Client: Which surface of the target, a sporulation protein from Bacillaceae, does this minibinder cover? Here are the sequences.

Target: MDFTLGYLREALSNYERSSVCERIVGKLGEQSFTSEVEFVRILDEDEIQFLNNILPDEIKYAFDEQDFIRGNQLNEVYEQLI

Starting binder: MTERERAKIDARGYFRQIMALEAQLEAHNRAPKDGDWDAEDRALKQGIRDLFDLFSASAEVIRNS

Predicted complex (target, then binder):
Amino acid sequence: MDFTLGYLREALSNYERSSVCERIVGKLGEQSFTSEVEFVRILDEDEIQFLNNILPDEIKYAFDEQDFIRGNQLNEVYEQLI
Amino acid sequence: MTERERAKIDARGYFRQIMALEAQLEAHNRAPKDGDWDAEDRALKQGIRDLFDLFSASAEVIRNS
């Protein structure tokens, strides 16, 4: 799995109760994506909205824990969505 | 420029500033813990929190637009 998408997949584990989250995780597992740019192109509007809702918080949580690699990688995804 | 487009620019800029302060915080963590060390640590952490408040506000505009 792509390095950036690996961090996204890990963050999504915090939201397993959401059916939208399950669809995103399914899409991550069904194909080999080479980058987050390639992945975001196949997301539906609801999936994009879901990620826009959670990623700012997940980025902040990563920085609160001084995990700057994780925070930067999640922001790479967020910047593709916005 | 729309409010949404402005918020996207702002969020990107705030994040870049956050990364700059985090680099300074990492360097500070490795510095000798002399007399001003604690004050600078608090200042860097507060700056990062303040920038994340701004980033979050921009993110809220993006979500609601």
């Amino acid at each position: 799995m792509d390095f950036t998408l690996g961090y996204l997949r890990e963050a999504l584990s915090n939201y397993e109760r959401s059916s939208v989250c399950e669809r995103i995780v399914g899409k991550l597992g069904e194909q080999s994506f080479t980058s987050e740019v390639e992945f975001v192109r196949i997301l539906d509007e609801d999936e994009i909205q879901f990620l826009n809702n959670i990623l700012p918080d997940e980025i902040k949580y990563a920085f609160d824990e001084q995990d700057f690699i994780r925070g930067n990688q999640l922001n790479e995804v967020y910047e593709q969505l916005i | 420029m729309t409010e949404r487009e402005r918020a996207k620019i702002d969020a990107r800029g705030y994040f870049r500033q956050i990364m700059a302060l985090e680099a300074q915080l990492e360097a500070h963590n490795r510095a000798p813990k002399d007399g001003d060390w604690d004050a600078e640590d608090r200042a860097l952490k507060q700056g990062i929190r303040d920038l994340f408040d701004l980033f979050s506000a921009s993110a809220e505009v993006i979500r609601n637009s």

Consultant: It covers a mostly helical surface near the target's C-terminus, where nonpolar Pro56, Ile59, Phe63, Phe68 and Ile82 lie alongside Tyr78, Lys60, Glu79 and several asparagines. The 65-residue binder lays two helices across it. All structures and binding changes here are computed by prediction, and none is measured.

Client: The starting design is the running best for the first trial. What does Lys8Trp do?

Consultant: It comes out far behind in the prediction. Lys8, on binder helix 1, rests against the target's Ile82. With tryptophan the binder cannot be placed reliably, so there are no new contacts to interpret. A broad, rigid ring may fit poorly where a slender, flexible chain sits.

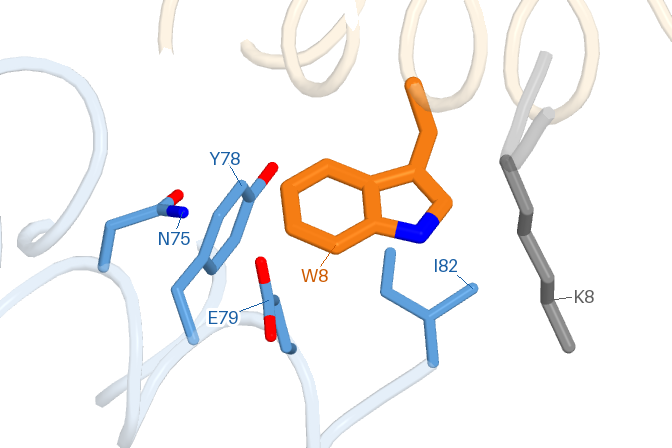
Lys8Trp is shown near target Asn75, Tyr78, Glu79 and Ile82, with the old side chain gray, the new one orange and target residues blue. Here and below, any dashes link polar atoms that lie close in one sampled model; the discussion ignores those that don't recur across predictions.

Client: What about Lys8Tyr/Ile62Val?

Consultant: The prediction puts this pair far behind too. Both original residues touch the target's Ile82, Ile62 doing so from helix 2. Tyr8 hydrogen-bonds to target Asn52 and lies against Tyr78, Leu81 and Ile82, while the shorter Val62 only grazes target Asn52 and Tyr78. Binder Arg63 gains polar contacts, including a salt bridge to target Asp57, but binder Phe52 loses target Ile59. Added contacts need not mean a better fit, and neither replacement can be blamed alone.

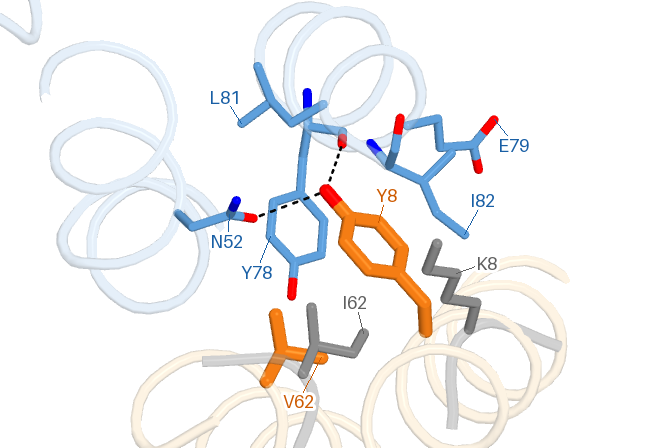
Lys8Tyr/Ile62Val is shown with target Asn52, Tyr78, Leu81 and Ile82.

Client: How does Arg63Gln fare?

Consultant: It comes out well behind the running best in the prediction. Near the end of binder helix 2, Arg63 leans on the target's Asn53. Glutamine instead meets target Asn52 and hydrogen-bonds to its backbone. That modest exchange does not explain so large a drop.

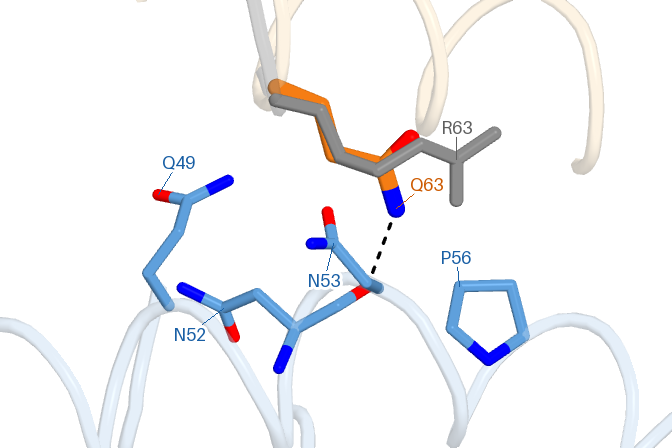
Arg63Gln appears beside target Gln49, Asn52, Asn53 and Pro56.

Client: And Arg63Leu?

Consultant: Again the variant falls far behind in the prediction. Arginine's contact with target Asn53 gives way to a complex too uncertain to read. A wholly nonpolar side chain may be ill suited to this patch of target amides.

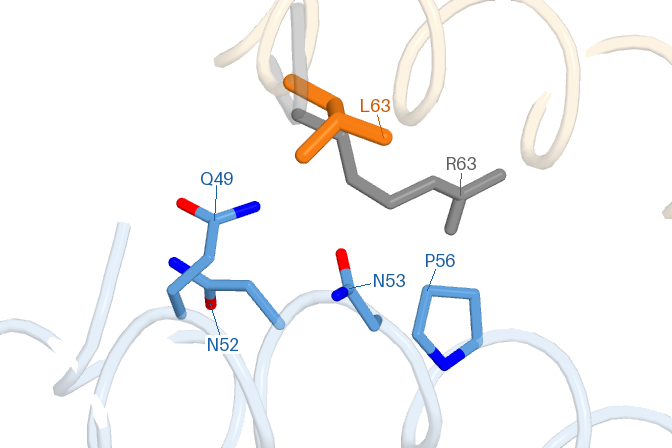
Arg63Leu is laid onto the earlier design's pose, near target Gln49, Asn52, Asn53 and Pro56.

Client: What happens with Arg63Pro?

Consultant: In the prediction, it comes out behind by a wide margin. Proline loses the contact with target Asn53 and finds no lasting substitute, and the binder shifts. Binder Arg4 and Lys8 gain hydrogen bonds, but Lys8 and Ile62 stop packing against target Ile82, and binder Phe52 leaves target Ile59. Proline lacks the backbone NH used in helical hydrogen bonding, so it may distort the helix end. The starting design remains the running best.

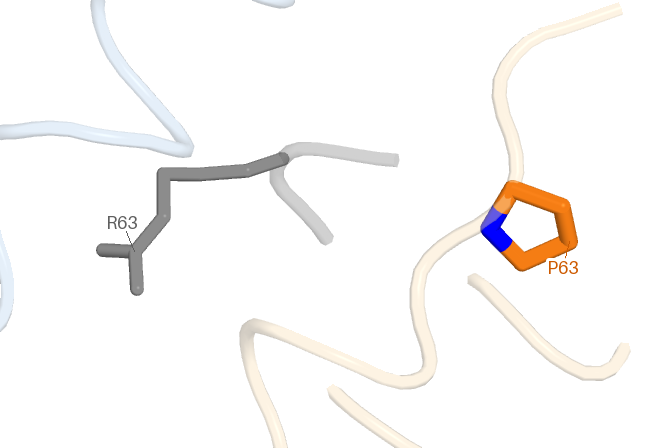
Arg63Pro is shown with the old binder laid onto the new pose and no target residue close enough to draw.

Client: How does the Arg49Ser trial go?

Consultant: It comes out ahead in the prediction and becomes the running best. At this position on binder helix 2, neither arginine nor serine keeps contact with the target, so the contacts do not explain the gain.

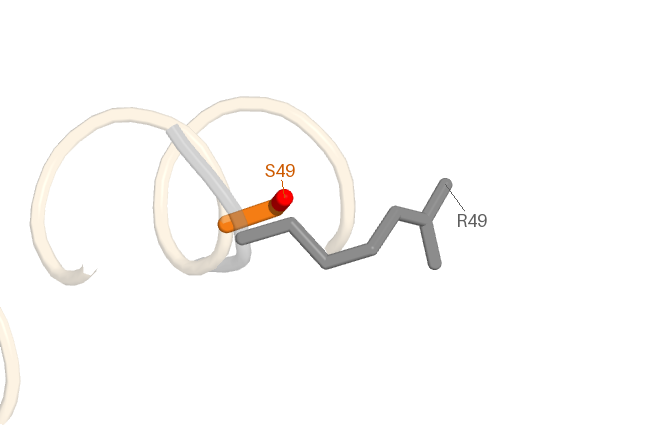
Arg49Ser is shown with no target residue near enough to draw.

Client: With Ser49 carried forward, what does Ser56Leu do?

Consultant: The prediction places it ahead, so Leu56 joins the running best. Serine at this helix 2 position has no stable partner, whereas leucine reaches the target's Pro56 and Lys60. Neighbouring binder Phe55 also picks up target Ile59, a contact seen in the starting design. Leucine favors helices, and it probably suits the nonpolar surface formed by the proline ring and the lysine's hydrocarbon stem.

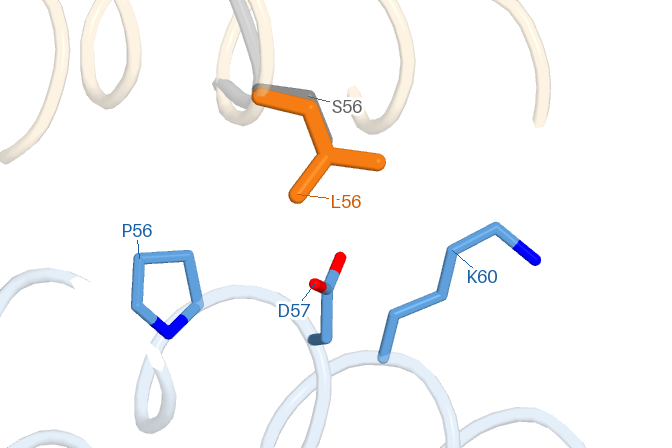
Ser56Leu is shown with target Pro56, Asp57 and Lys60.

Client: What about Phe15Glu/Glu22Asp?

Consultant: That pair comes out far behind in the prediction. On binder helix 1, Phe15 nestles among target Ile59, Phe63, Asn72 and Asn75, and Glu22 lies against target Phe63 and Phe68. The variant has no trustworthy placement. Putting a charge into the ring's partly nonpolar site is plausibly costly, but this trial cannot separate that from shortening residue 22.

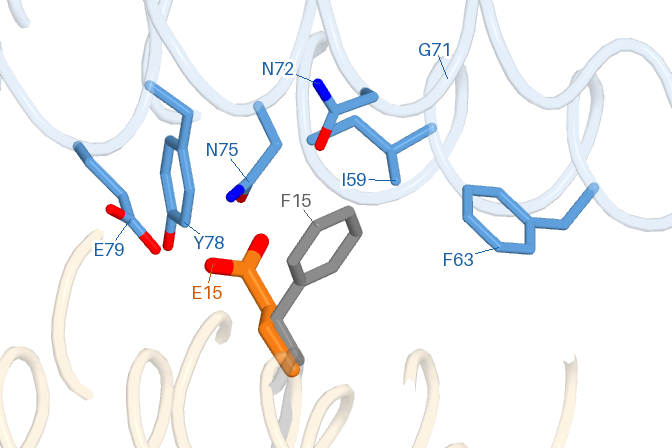
Phe15Glu is laid onto the earlier design's pose, among target residues including Ile59, Phe63, Asn72 and Asn75.

Client: And Ala31Ser?

Consultant: It comes out about level in the prediction and is not kept. This binder loop position has no persistent target contact with either side chain, so the added hydroxyl seems to matter little.

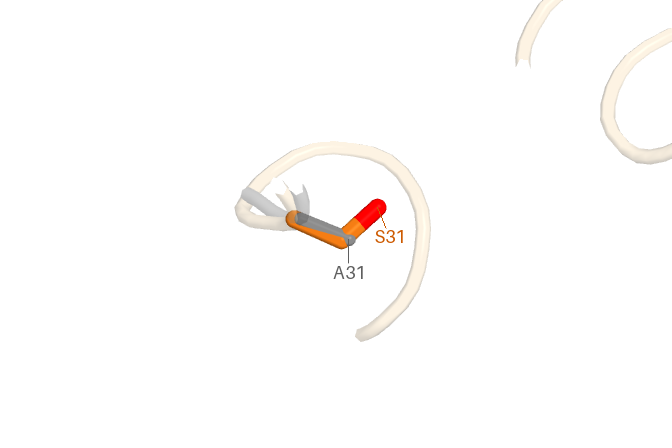
Ala31Ser appears with no target residue within drawing distance.

Client: What does Phe15His do?

Consultant: The prediction leaves it far behind. Histidine hydrogen-bonds to target Asn72 and Asn75 and still lies against Asn75, but gives up phenylalanine's packing with Ile59, Phe63 and Asn72. Binder Met19 also loses target Phe63, and binder Arg63 loses a backbone hydrogen bond that the running best makes to target Gln49. Both polar residues tried at position 15 occur in much poorer variants, suggesting that hydrogen bonds there cannot replace nonpolar packing.

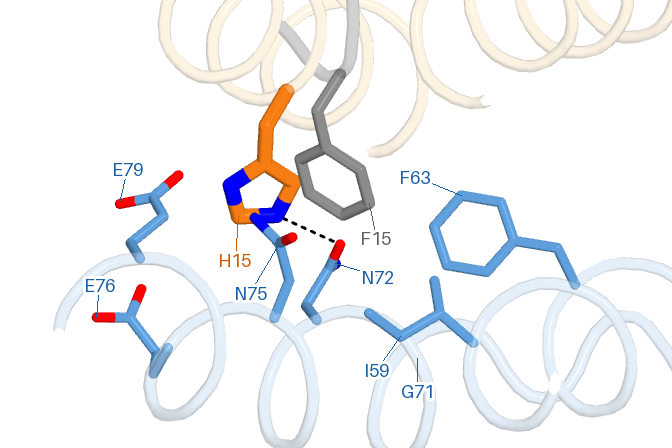
Phe15His is shown amid target residues including Ile59, Phe63, Asn72 and Asn75.

Client: How does Met19Leu compare?

Consultant: It is roughly even with the running best in the prediction, so methionine stays. Met19, on binder helix 1, touches target Phe63 and Asn72, while leucine keeps only Phe63. Covering that aromatic ring may be the useful job, and either nonpolar side chain can do it.

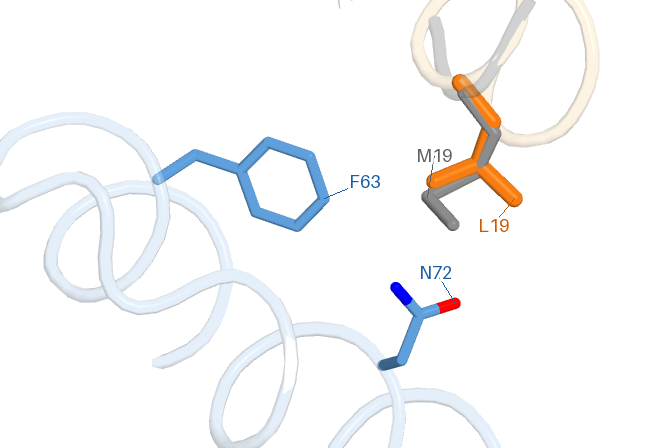
Met19Leu appears beside target Phe63 and Asn72.

Client: What about Arg63Glu?

Consultant: It comes out about level in the prediction, and arginine is retained. Glutamate lacks the backbone hydrogen bond to target Gln49, but keeps contact with Asn53 and adds Asn52. Positive charge therefore seems unnecessary here. Touching target Asn53 might matter, since the glutamine and proline variants lose it, but those trials precede Ser49 and Leu56, so the comparison is imperfect.

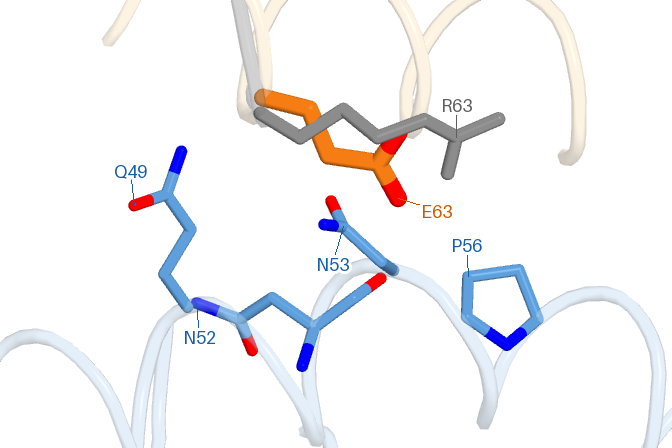
Arg63Glu is shown with target Gln49, Asn52, Asn53 and Pro56.

Client: How does Ala11Leu/Glu22Ala turn out?

Consultant: This pair comes out ahead in the prediction, and both helix 1 replacements enter the running best. Ala11 has no regular target contact, but Leu11 reaches the target's Tyr78. Ala22 still touches target Phe63 and Phe68, without bringing a charge to those rings. Further along the binder, Leu25 meets target Gln66, Asn29 hydrogen-bonds to it, and Glu26 meets target Phe68. In exchange, binder Phe15 and Phe55 lose target Ile59, and Arg63 loses its bond to target Gln49. Leucine may add useful packing while alanine lets the helix settle closer, but neither effect is isolated.

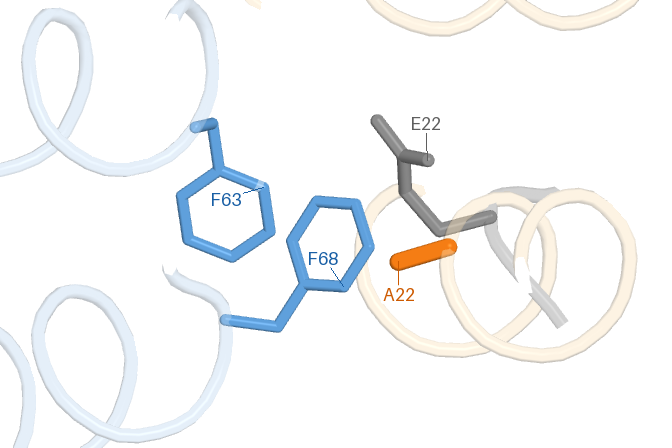
Glu22Ala is shown next to target Phe63 and Phe68.

Client: What follows from Leu11Ala/Phe55His?

Consultant: The variant comes out behind in the prediction. Ala11 gives up leucine's contact with target Tyr78. On helix 2, Phe55 spans target Pro56 and Tyr78, whereas histidine touches only Tyr78. Binder Ala59 and Arg63 gain target Tyr78 and Ile82 respectively, but binder Lys8 loses Ile82, and Arg12 loses its packing and backbone hydrogen bond with target Glu79. Thinner nonpolar cover around target Tyr78 is a plausible cause, to which either replacement could contribute.

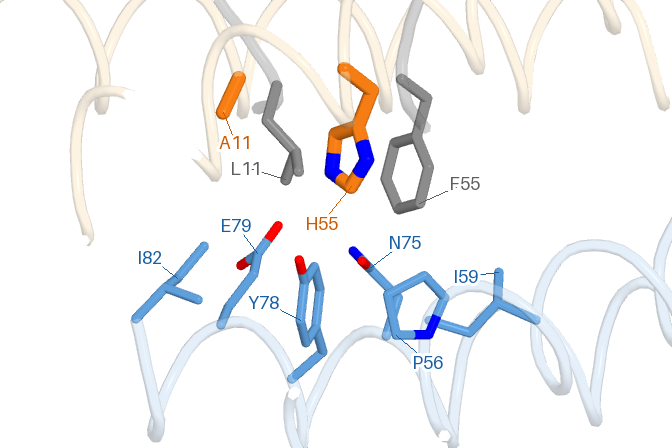
Leu11Ala/Phe55His is shown with target residues including Pro56, Tyr78, Glu79 and Ile82.

Client: And Arg12Val?

Consultant: The prediction has it essentially tied, so Arg12 stays. From binder helix 1, arginine lies against target Glu79, forms a salt bridge with it and hydrogen-bonds to its backbone. Valine merely brushes it, while binder Lys8 gains a hydrogen bond to the backbone of target Ile82. That bond may compensate, or the salt bridge may be worth little, as is common when water competes for the charges.

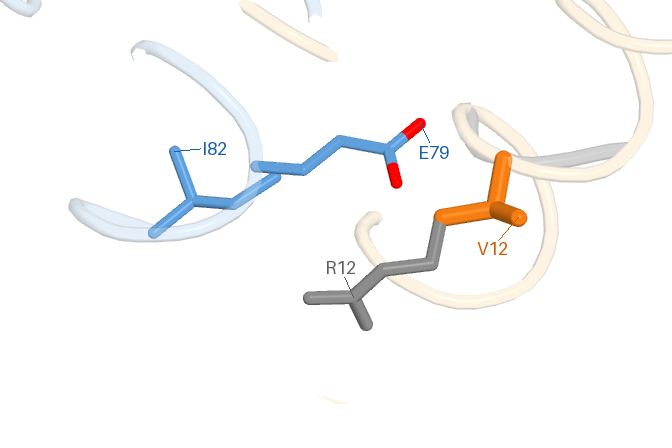
Arg12Val appears near target Glu79 and Ile82.

Client: What does Phe52Tyr do?

Consultant: It comes out a long way behind in the prediction. Phe52, on binder helix 2, sits against target Ile59, Lys60 and Phe63. Tyrosine keeps these and hydrogen-bonds to the backbone of target Pro56 and Lys60, while binder Met19 and Leu25 gain target Phe68. However, binder Phe55 and Ala59 lose target Pro56, and binder Leu56 loses target Lys60. Accommodating the hydroxyl seems to disturb packing along helix 2.

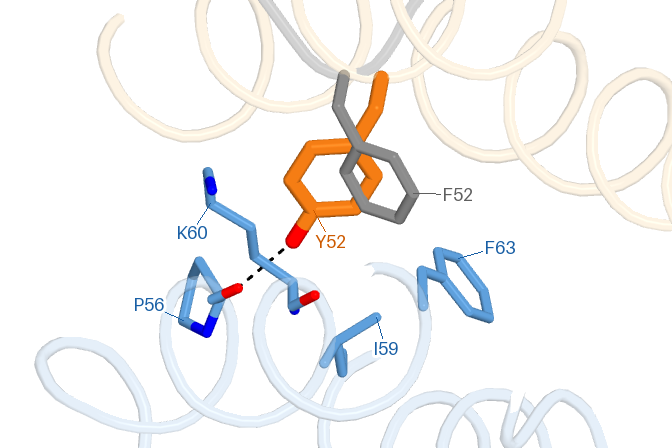
Phe52Tyr is shown with target Pro56, Ile59, Lys60 and Phe63.

Client: How about Glu26Gln?

Consultant: It comes out about even in the prediction and is not carried forward. Both side chains rest on the target's Phe68 from binder helix 1, suggesting that this contact does not depend on charge.

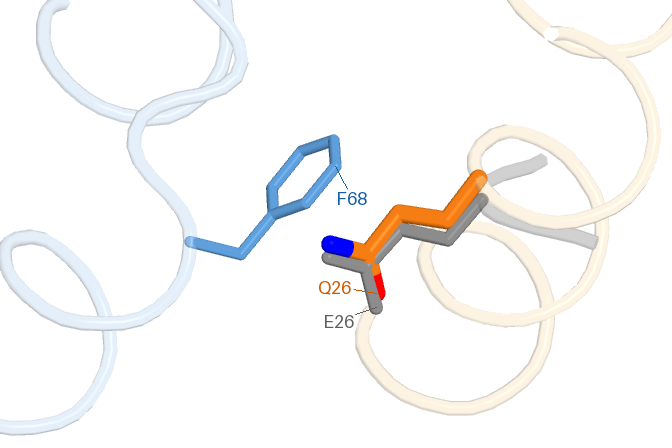
Glu26Gln appears beside target Phe68.

Client: Which design ranks highest overall?

Consultant: The one carrying Ala11Leu/Glu22Ala/Arg49Ser/Ser56Leu. It comes out far ahead of the start in the prediction, with a confidently modelled interface.

Its sequence is: MTERERAKIDLRGYFRQIMALAAQLEAHNRAPKDGDWDAEDRALKQGISDLFDLFLASAEVIRNS

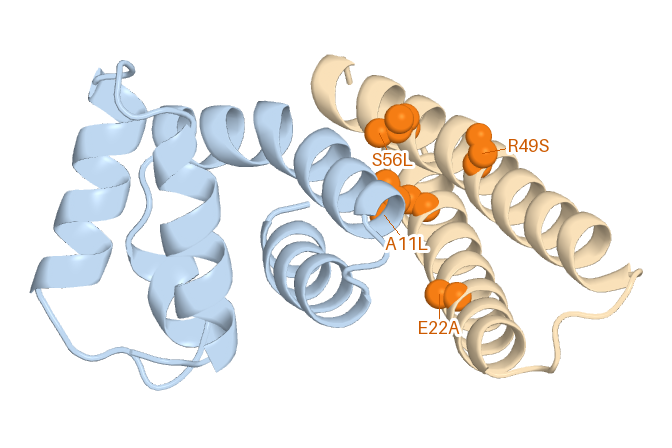
The whole final complex is shown with the target pale blue, the binder pale orange and side chains that differ from the start as orange spheres.

Client: So what does this target want from a binder?

Consultant: The predictions favor a largely nonpolar face across both helices. At its centre, binder Phe15 and Phe52 meet the target's Phe63, supported by binder Ile18 and either methionine or leucine at 19. They favor leucine at binder position 56, against target Pro56 and Lys60. Binder Leu11 and Phe55 by target Tyr78, and a small Ala22 by target Phe63 and Phe68, are favored too, though only on evidence from paired replacements. Binder Ser49 is preferred for reasons the contacts do not reveal.

Around the edge, the predictions tolerate valine at binder position 12, glutamine at 26, serine at 31 and glutamate at 63. They favor keeping binder Lys8 and Ile62 beside target Ile82, and avoiding bulky aromatics at 8 and glutamine, leucine or proline at 63. At the centre, they disfavor a polar residue at 15 or an added hydroxyl at 52, even when it makes new hydrogen bonds.